Q: The target is an endospore appendages core domain-containing protein from Bacillaceae.

Target sequence: MCGVYSDSGSACCPQAQIVQEEICGNINELLVAETLWEAPAGSYVSATFQVFNSASSAGSIVTAGDVVLTALPGNTVSESVNNPTLFTVTTLAGITGTYCITLYKRVLA

Starting minibinder sequence: HMNAKAKISVLMSPNQLVIIIELRENGELLALYLIIIERDESGGFLLNLEFSAVSERYSERELRREVRRQIRRNRRRIRRAIRRFMASQ

The predicted pose of the binder on its target:
């Protein structure tokens, strides 16, 4: 946003934009602290991490990194964090699920 | 003769504790065991124990026995994590 005052002869400040990115995938095998996403610090303003675990799954899906979530069979869990850098997943055998990562970053127009 | 070691990871948040026990031999993952403790809305706790045999070189019975042995060997660390979680707000 421009400053408090602007007259006809003044240049306006560049307007910042928020760009959204989304990454989704399937989880259908045993994973141990498997990195599904990572980025250097400061790359993104915020993220929402979401995991769905199918009701037919034999066990839980556990996340780590910026968020620690446990999705029991049949449940969706999510959490938003500022300045995200890491998202990992640990699952037992016999699970089926999905994950979605919604990312927000600032760019100058 | 199994010569396995446990790698233990502790993940703690306000409402849940997850202890991940990876049973490994020479880098190979043999079994995975999860201890999941969740704080419910009433202030109580829910416990889930989950196990997967990964290696085909050992029976599930052998792998479960070794996980139990590794839990006993590491009991101070595991109990400390549980106590810290249960005492937290």

A: Every structure, gain and loss discussed here is a computational estimate, not a measurement.

Q: The first step is E22→K + N48→S. Binder E22 rests against target V32, and binder N48 grazes target L72. Is this a predicted downgrade from the starting design?

A: Yes, a large one. The variant has no reliably modelled pose, so there are no new contacts to interpret, and neither substitution can be blamed alone. The starting design remains the running best.

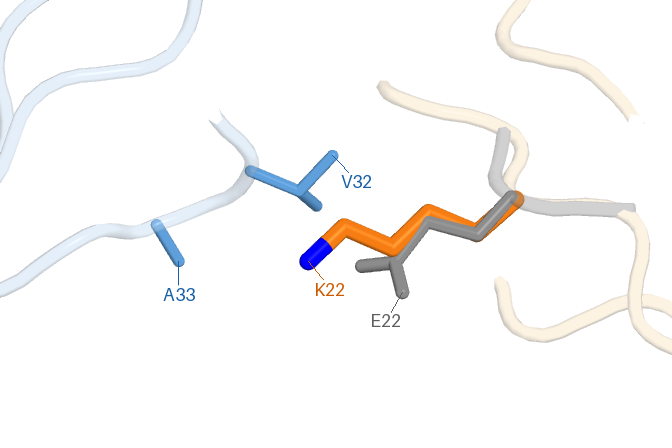
E22→K is overlaid on the earlier pose, with the old side chain gray, the new one orange, and target V32 and A33 blue. The close-ups each come from a single predicted structure, whose polar contacts are dashed; a bond that most other predictions lack is treated as absent in the text.

Q: Binder L29, on strand 3, only brushes target L30 and V32. True or false: L29→W strengthens predicted binding.

A: False; predicted binding gets much weaker. The tryptophan does settle against target V32, so added contact alone is not enough. Its bulk may fit poorly here.

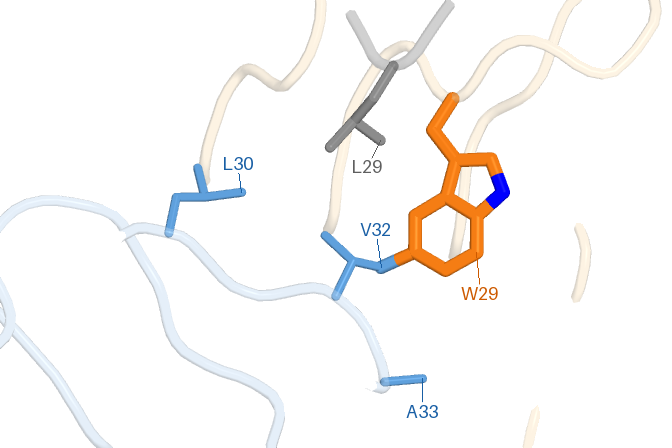
L29→W is shown with target L30, V32 and A33.

Q: Binder Q16, on strand 2, lies against target T70 and hydrogen bonds to its backbone and side chain. Binder E41, in a loop, has no stable target contact. Does Q16→K + E41→P help or harm?

A: It helps predicted binding, and this becomes the running best. The lysine lies along target L69 and T70 without those hydrogen bonds, and binder I36 eases away from T70. Lysine's long hydrocarbon stem may suit this surface, or proline may stiffen the loop; their effects cannot be separated.

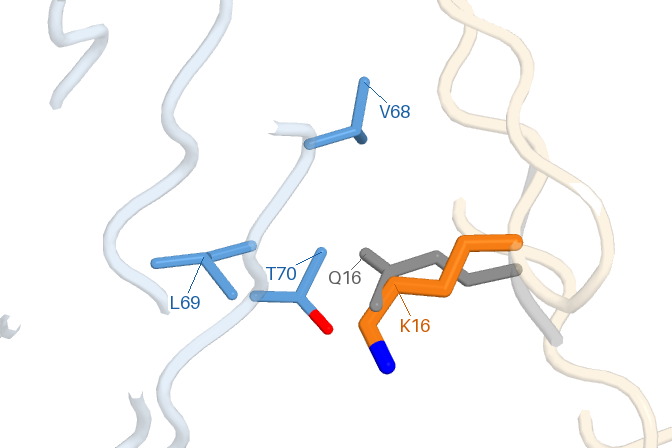
Q16→K is shown with target V68, L69 and T70.

Q: Binder L32, on strand 3, touches target V32 and L92. Should L32→V be considered a downgrade from the running best?

A: Yes, a predicted downgrade. The new valine keeps target L92 but loses target V32. Binder N48 gains a hydrogen bond to target S60, while binder E50 loses target L92. Leucine's extra length probably lets it bridge the two hydrophobic side chains.

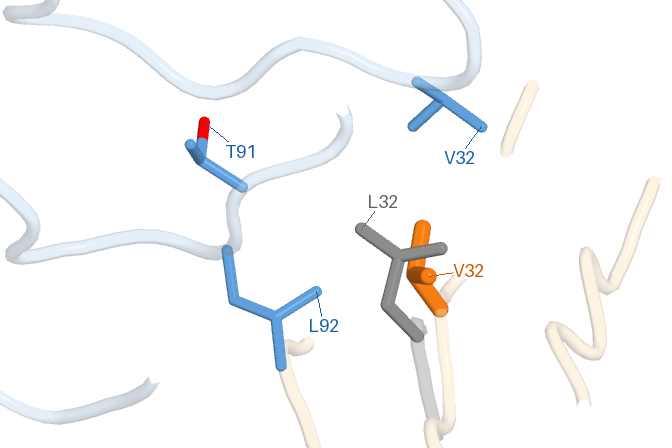
Binder L32→V is shown with target V32, T91 and L92.

Q: Binder L11, on strand 1, contacts target A64 and V68, binder K16 meets target L69 and T70, and binder F51 skims target L92. True or false: L11→A + K16→Y + F51→L strengthens binding.

A: False; computed binding falls sharply. The alanine keeps only target V68, the tyrosine meets target V68 and T70, and the leucine still just skims L92. Binder I36 gains contact with target V62 and T70. Uncovering target A64 may be costly, though the other substitutions could contribute.

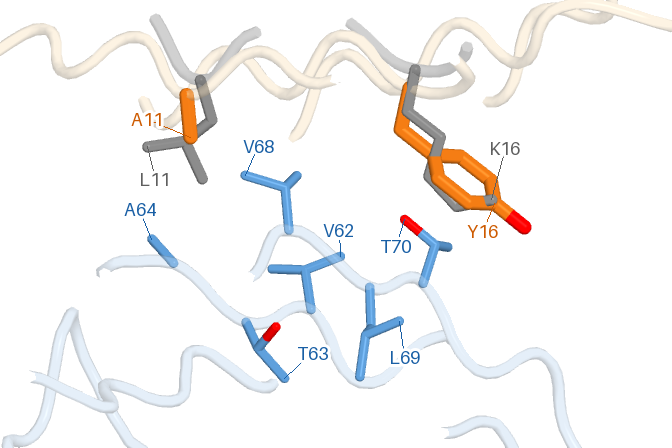
L11→A + K16→Y is shown with target A64, V68, L69 and T70.

Q: In the running best, binder L29 lightly touches target V32. Tell me plainly whether L29→F helps or harms.

A: It harms predicted binding, although the ring makes fuller contact with target V32. Both aromatics tried here lose, suggesting that the smaller leucine fits better, but the contacts do not show why.

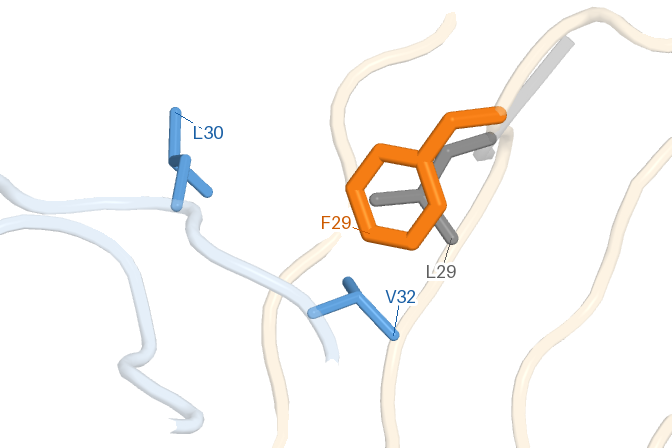
L29→F is shown with target L30 and V32.

Q: Binder K16 contacts target L69 and T70, and binder E22 contacts target V32. Binder E50, on strand 4, sits against target G59, S60 and L92, hydrogen bonding to the serine's backbone and side chain. Is K16→Q + E22→W + E50→W a downgrade?

A: Yes, a severe one in the predictions. The binder adopts a different pose, where none of the new residues holds a steady target contact. Tryptophan cannot accept hydrogen bonds as glutamate does, which may be part of the cause.

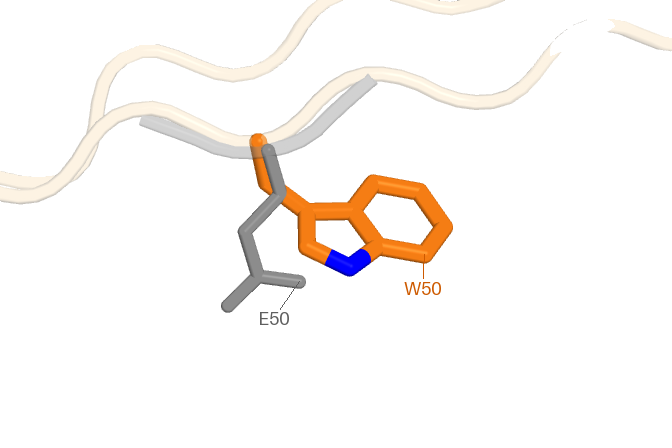
E50→W is shown with the old binder overlaid on the new pose and no target residue near enough to draw.

Q: Binder L11 covers target A64 and V68, while binder E38, on strand 3, grazes target T70. True or false: L11→F + E38→N strengthens binding.

A: False; modelled binding gets weaker. The phenylalanine keeps target A64 but loses V68, and the asparagine hydrogen bonds to target T70. Binder K16 picks up target V68, and binder I36 picks up target V62 and T70. These gains may not make up for losing leucine's fit across A64 and V68.

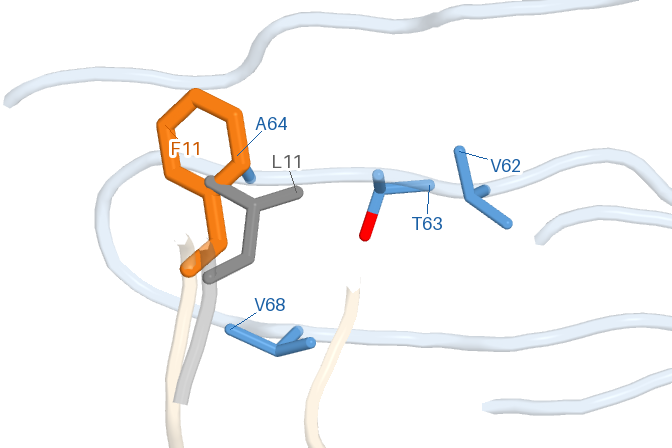
L11→F is shown with target V62, T63, A64 and V68.

Q: Binder E50 hydrogen bonds to target S60, and its neighbor F51 brushes target L92. Does E50→N + F51→I help or harm?

A: It greatly harms predicted binding, and no dependable pose emerges. Asparagine may be too short to reproduce glutamate's hydrogen bonds, though replacing the phenylalanine could also disturb the binder's fold.

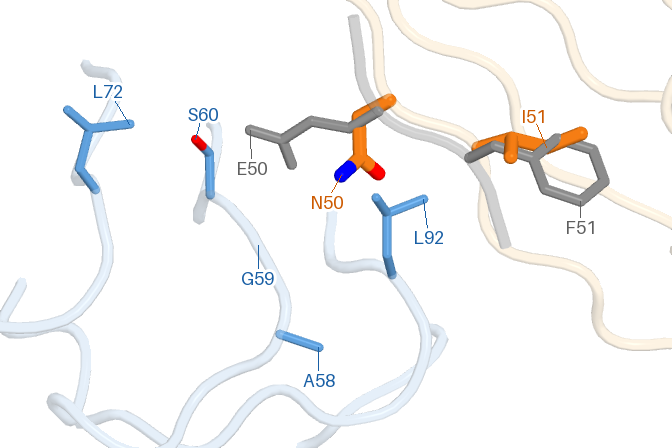
E50→N + F51→I is overlaid on the earlier pose beside target G59, S60 and L92.

Q: Binder E22 meets target V32, and binder N48 skims target S60 and L72. Binder S52, on strand 4, touches target L92 and hydrogen bonds to the backbone of target A93. Is E22→V + N48→Y + S52→W a downgrade?

A: Yes, a large predicted downgrade. The binder cannot be placed with confidence. One possible cause is that tryptophan removes serine's hydroxyl and crowds the target loop, but that substitution is not tested alone.

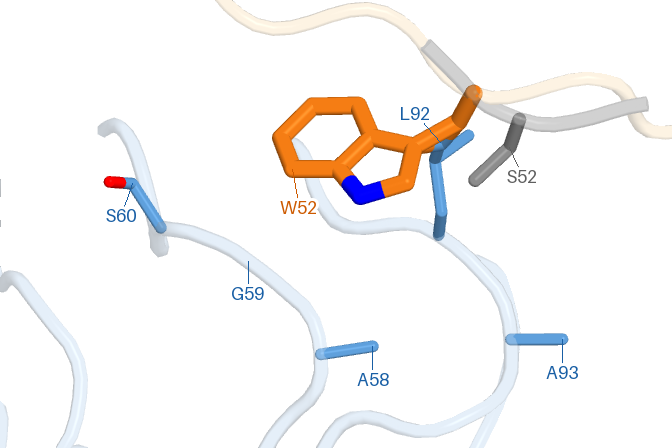
S52→W is shown with target G59, S60, L92 and A93.

Q: Binder L34, on strand 3, rests on target L92, binder E38 grazes target T70, and binder E50 hydrogen bonds to target S60. True or false: L34→I + E38→N + E50→Q strengthens binding.

A: False; binding is expected to be much weaker. The pose shifts and the asparagine has no stable contact, yet the isoleucine keeps target L92 and the glutamine keeps the hydrogen bonds to target S60. The contacts do not explain so large a loss.

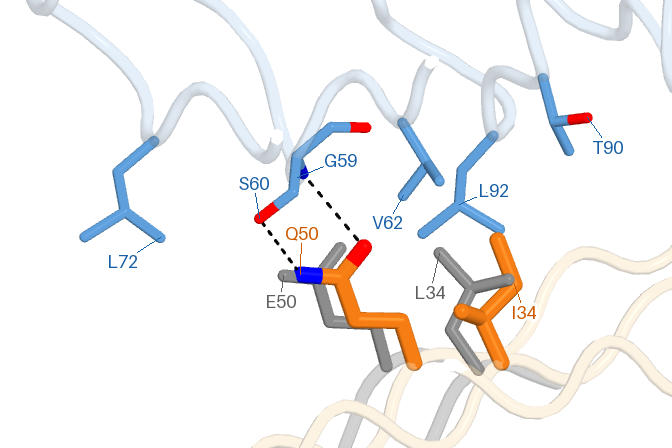
L34→I + E50→Q is shown with target S60, V62, T90 and L92.

Q: Binder I36, on strand 3, lightly touches target S60, V62 and T70, and binder E38 also just reaches T70. Tell me plainly whether I36→V + E38→R helps or harms.

A: It harms computed binding badly, leaving no trustworthy pose. Trimming the hydrophobic side chain or reversing the nearby charge could be responsible, even though both original contacts are faint.

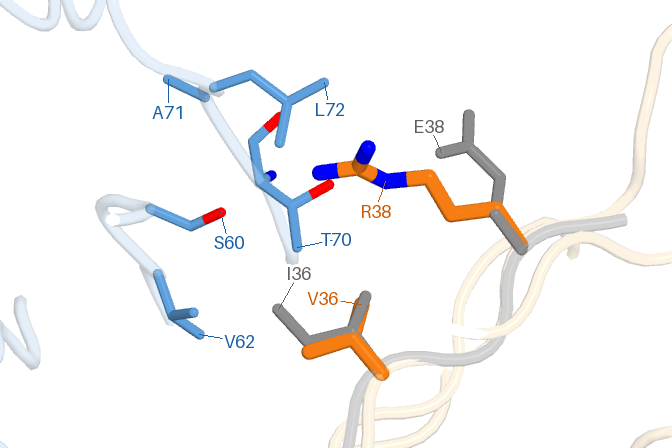
I36→V + E38→R is overlaid on the earlier pose beside target S60, V62 and T70.

Q: Binder K16 lies along target L69 and T70, binder E50 hydrogen bonds to target S60, and binder F51 skims target L92. Should K16→I + E50→N + F51→D count as a downgrade?

A: Yes, the predicted loss is large, with no reliable pose. Both variants carrying E50→N fare this way, consistent with a need for glutamate's reach. Both also replace binder F51, however, and aspartate generally suits strands poorly.

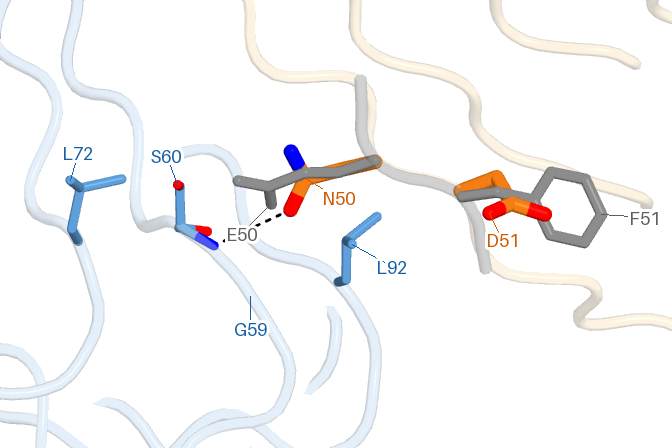
E50→N + F51→D is shown with target G59, S60, L72 and L92.

Q: Binder L11 contacts target A64 and V68, binder R24 on strand 2 brushes target V32, and binder E50 hydrogen bonds to target S60. True or false: L11→Y + R24→F + E50→M strengthens binding.

A: False; predicted binding weakens. The pose changes, and none of the new side chains steadily engages the target. Methionine cannot replace glutamate's hydrogen bonds, and tyrosine may fit poorly in leucine's place.

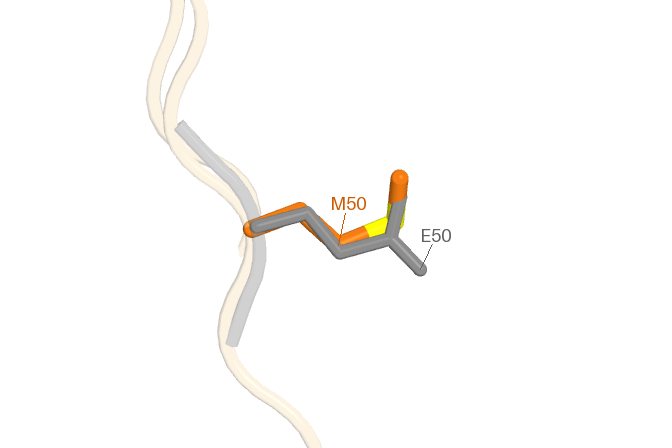
E50→M is shown with the old binder overlaid on the new pose and no target residue within drawing range.

Q: Does R24→F alone, replacing the binder arginine that brushes target V32, help or harm?

A: It strongly harms modelled binding. The phenylalanine finds no lasting target contact. Losing so light a touch hardly explains the drop; perhaps this position favors a charged or flexible side chain.

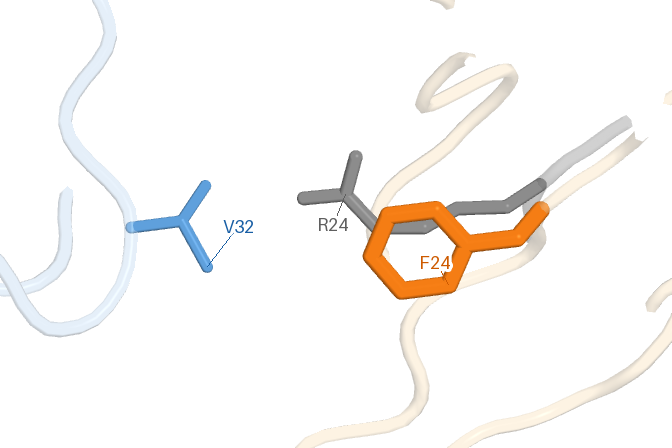
R24→F is shown with target V32.

Q: Binder L34 sits against target L92. Is L34→F a downgrade from the running best?

A: No, a predicted upgrade, and it becomes the running best. The phenylalanine keeps target L92 and also reaches target V62 and T90. Binder I36 regains target T70, while binder E50 loses target L92. The broad ring probably covers this largely nonpolar patch more fully than leucine does.

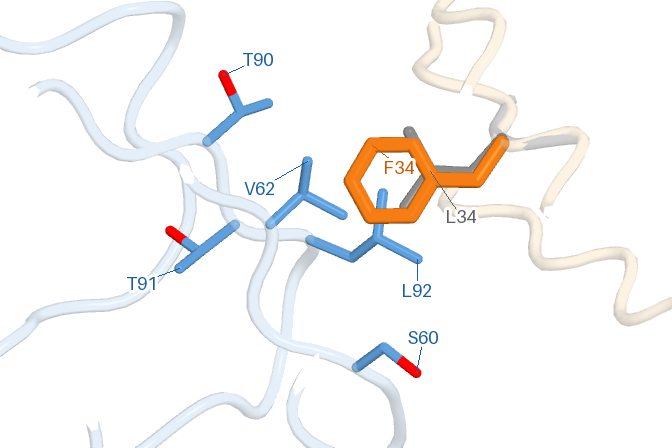
L34→F is shown with target V62, T90 and L92.

Q: Binder K16 now contacts target V68 and T70, binder N48 on strand 4 grazes target S60 and L72, and M86 in the binder's helix has no steady target contact. True or false: K16→A + N48→R + M86→F strengthens binding.

A: True, predicted binding improves, and all three are kept. The arginine hydrogen bonds to target S60 and lies against target L72, while neither the alanine nor the new phenylalanine steadily touches the target. Binder S13 loses target V68, and binder I36 loses target T70. Arginine's long stem and polar tip plausibly suit this mixed surface, but its contribution is not isolated.

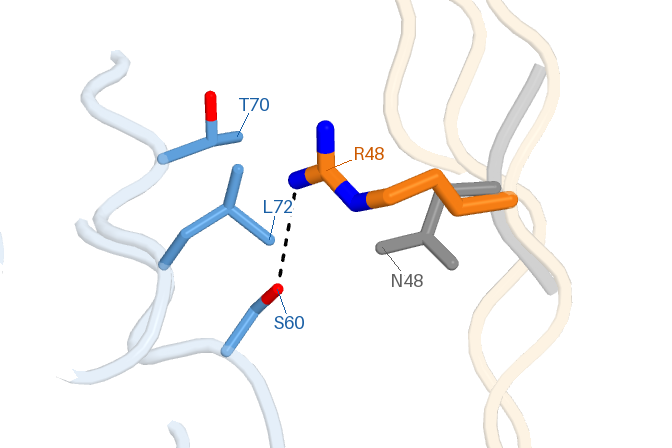
N48→R is shown with target S60, T70 and L72.

Q: Which design is best overall?

A: The one carrying Q16→A + L34→F + E41→P + N48→R + M86→F. It is predicted to bind far better than the starting design, with a confidently modelled interface.

Its sequence: HMNAKAKISVLMSPNALVIIIELRENGELLALYFIIIERDPSGGFLLRLEFSAVSERYSERELRREVRRQIRRNRRRIRRAIRRFFASQ

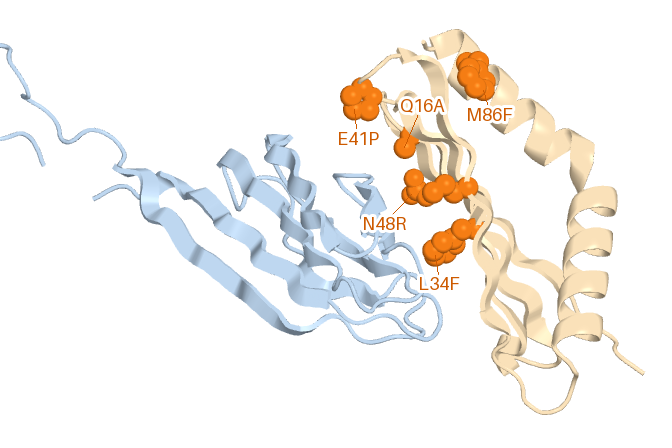
The whole final complex shows the target in pale blue and the binder in pale orange, with side chains that differ from the start as orange spheres.

Q: What does this target want from a binder?

A: The predictions favor a sheet with a hydrophobic center. Binder F34 covers target V62, T90 and L92, and is the only gain traced to a single substitution. Binder V18 and I20 support it at target V62 and T90, respectively. Leucine suits binder position 11, spanning target A64 and V68, and position 32, spanning target V32 and L92. Binder E22 also meets target V32, and binder V54 meets target L30.

Around that center, the predictions favor polar side chains with the reach to form hydrogen bonds: binder E50 and R48 to target S60, binder E38 to target T70, and the small binder S52 to the backbone of target A93. Binder position 16 appears not to need a steady contact.

They disfavor aromatics at binder position 29, phenylalanine at 24 and shortening the leucine at 32. Every variant replacing binder L11, E22, E38, E50 or F51 also fares worse, though always with other substitutions present, so the case for keeping each is less certain.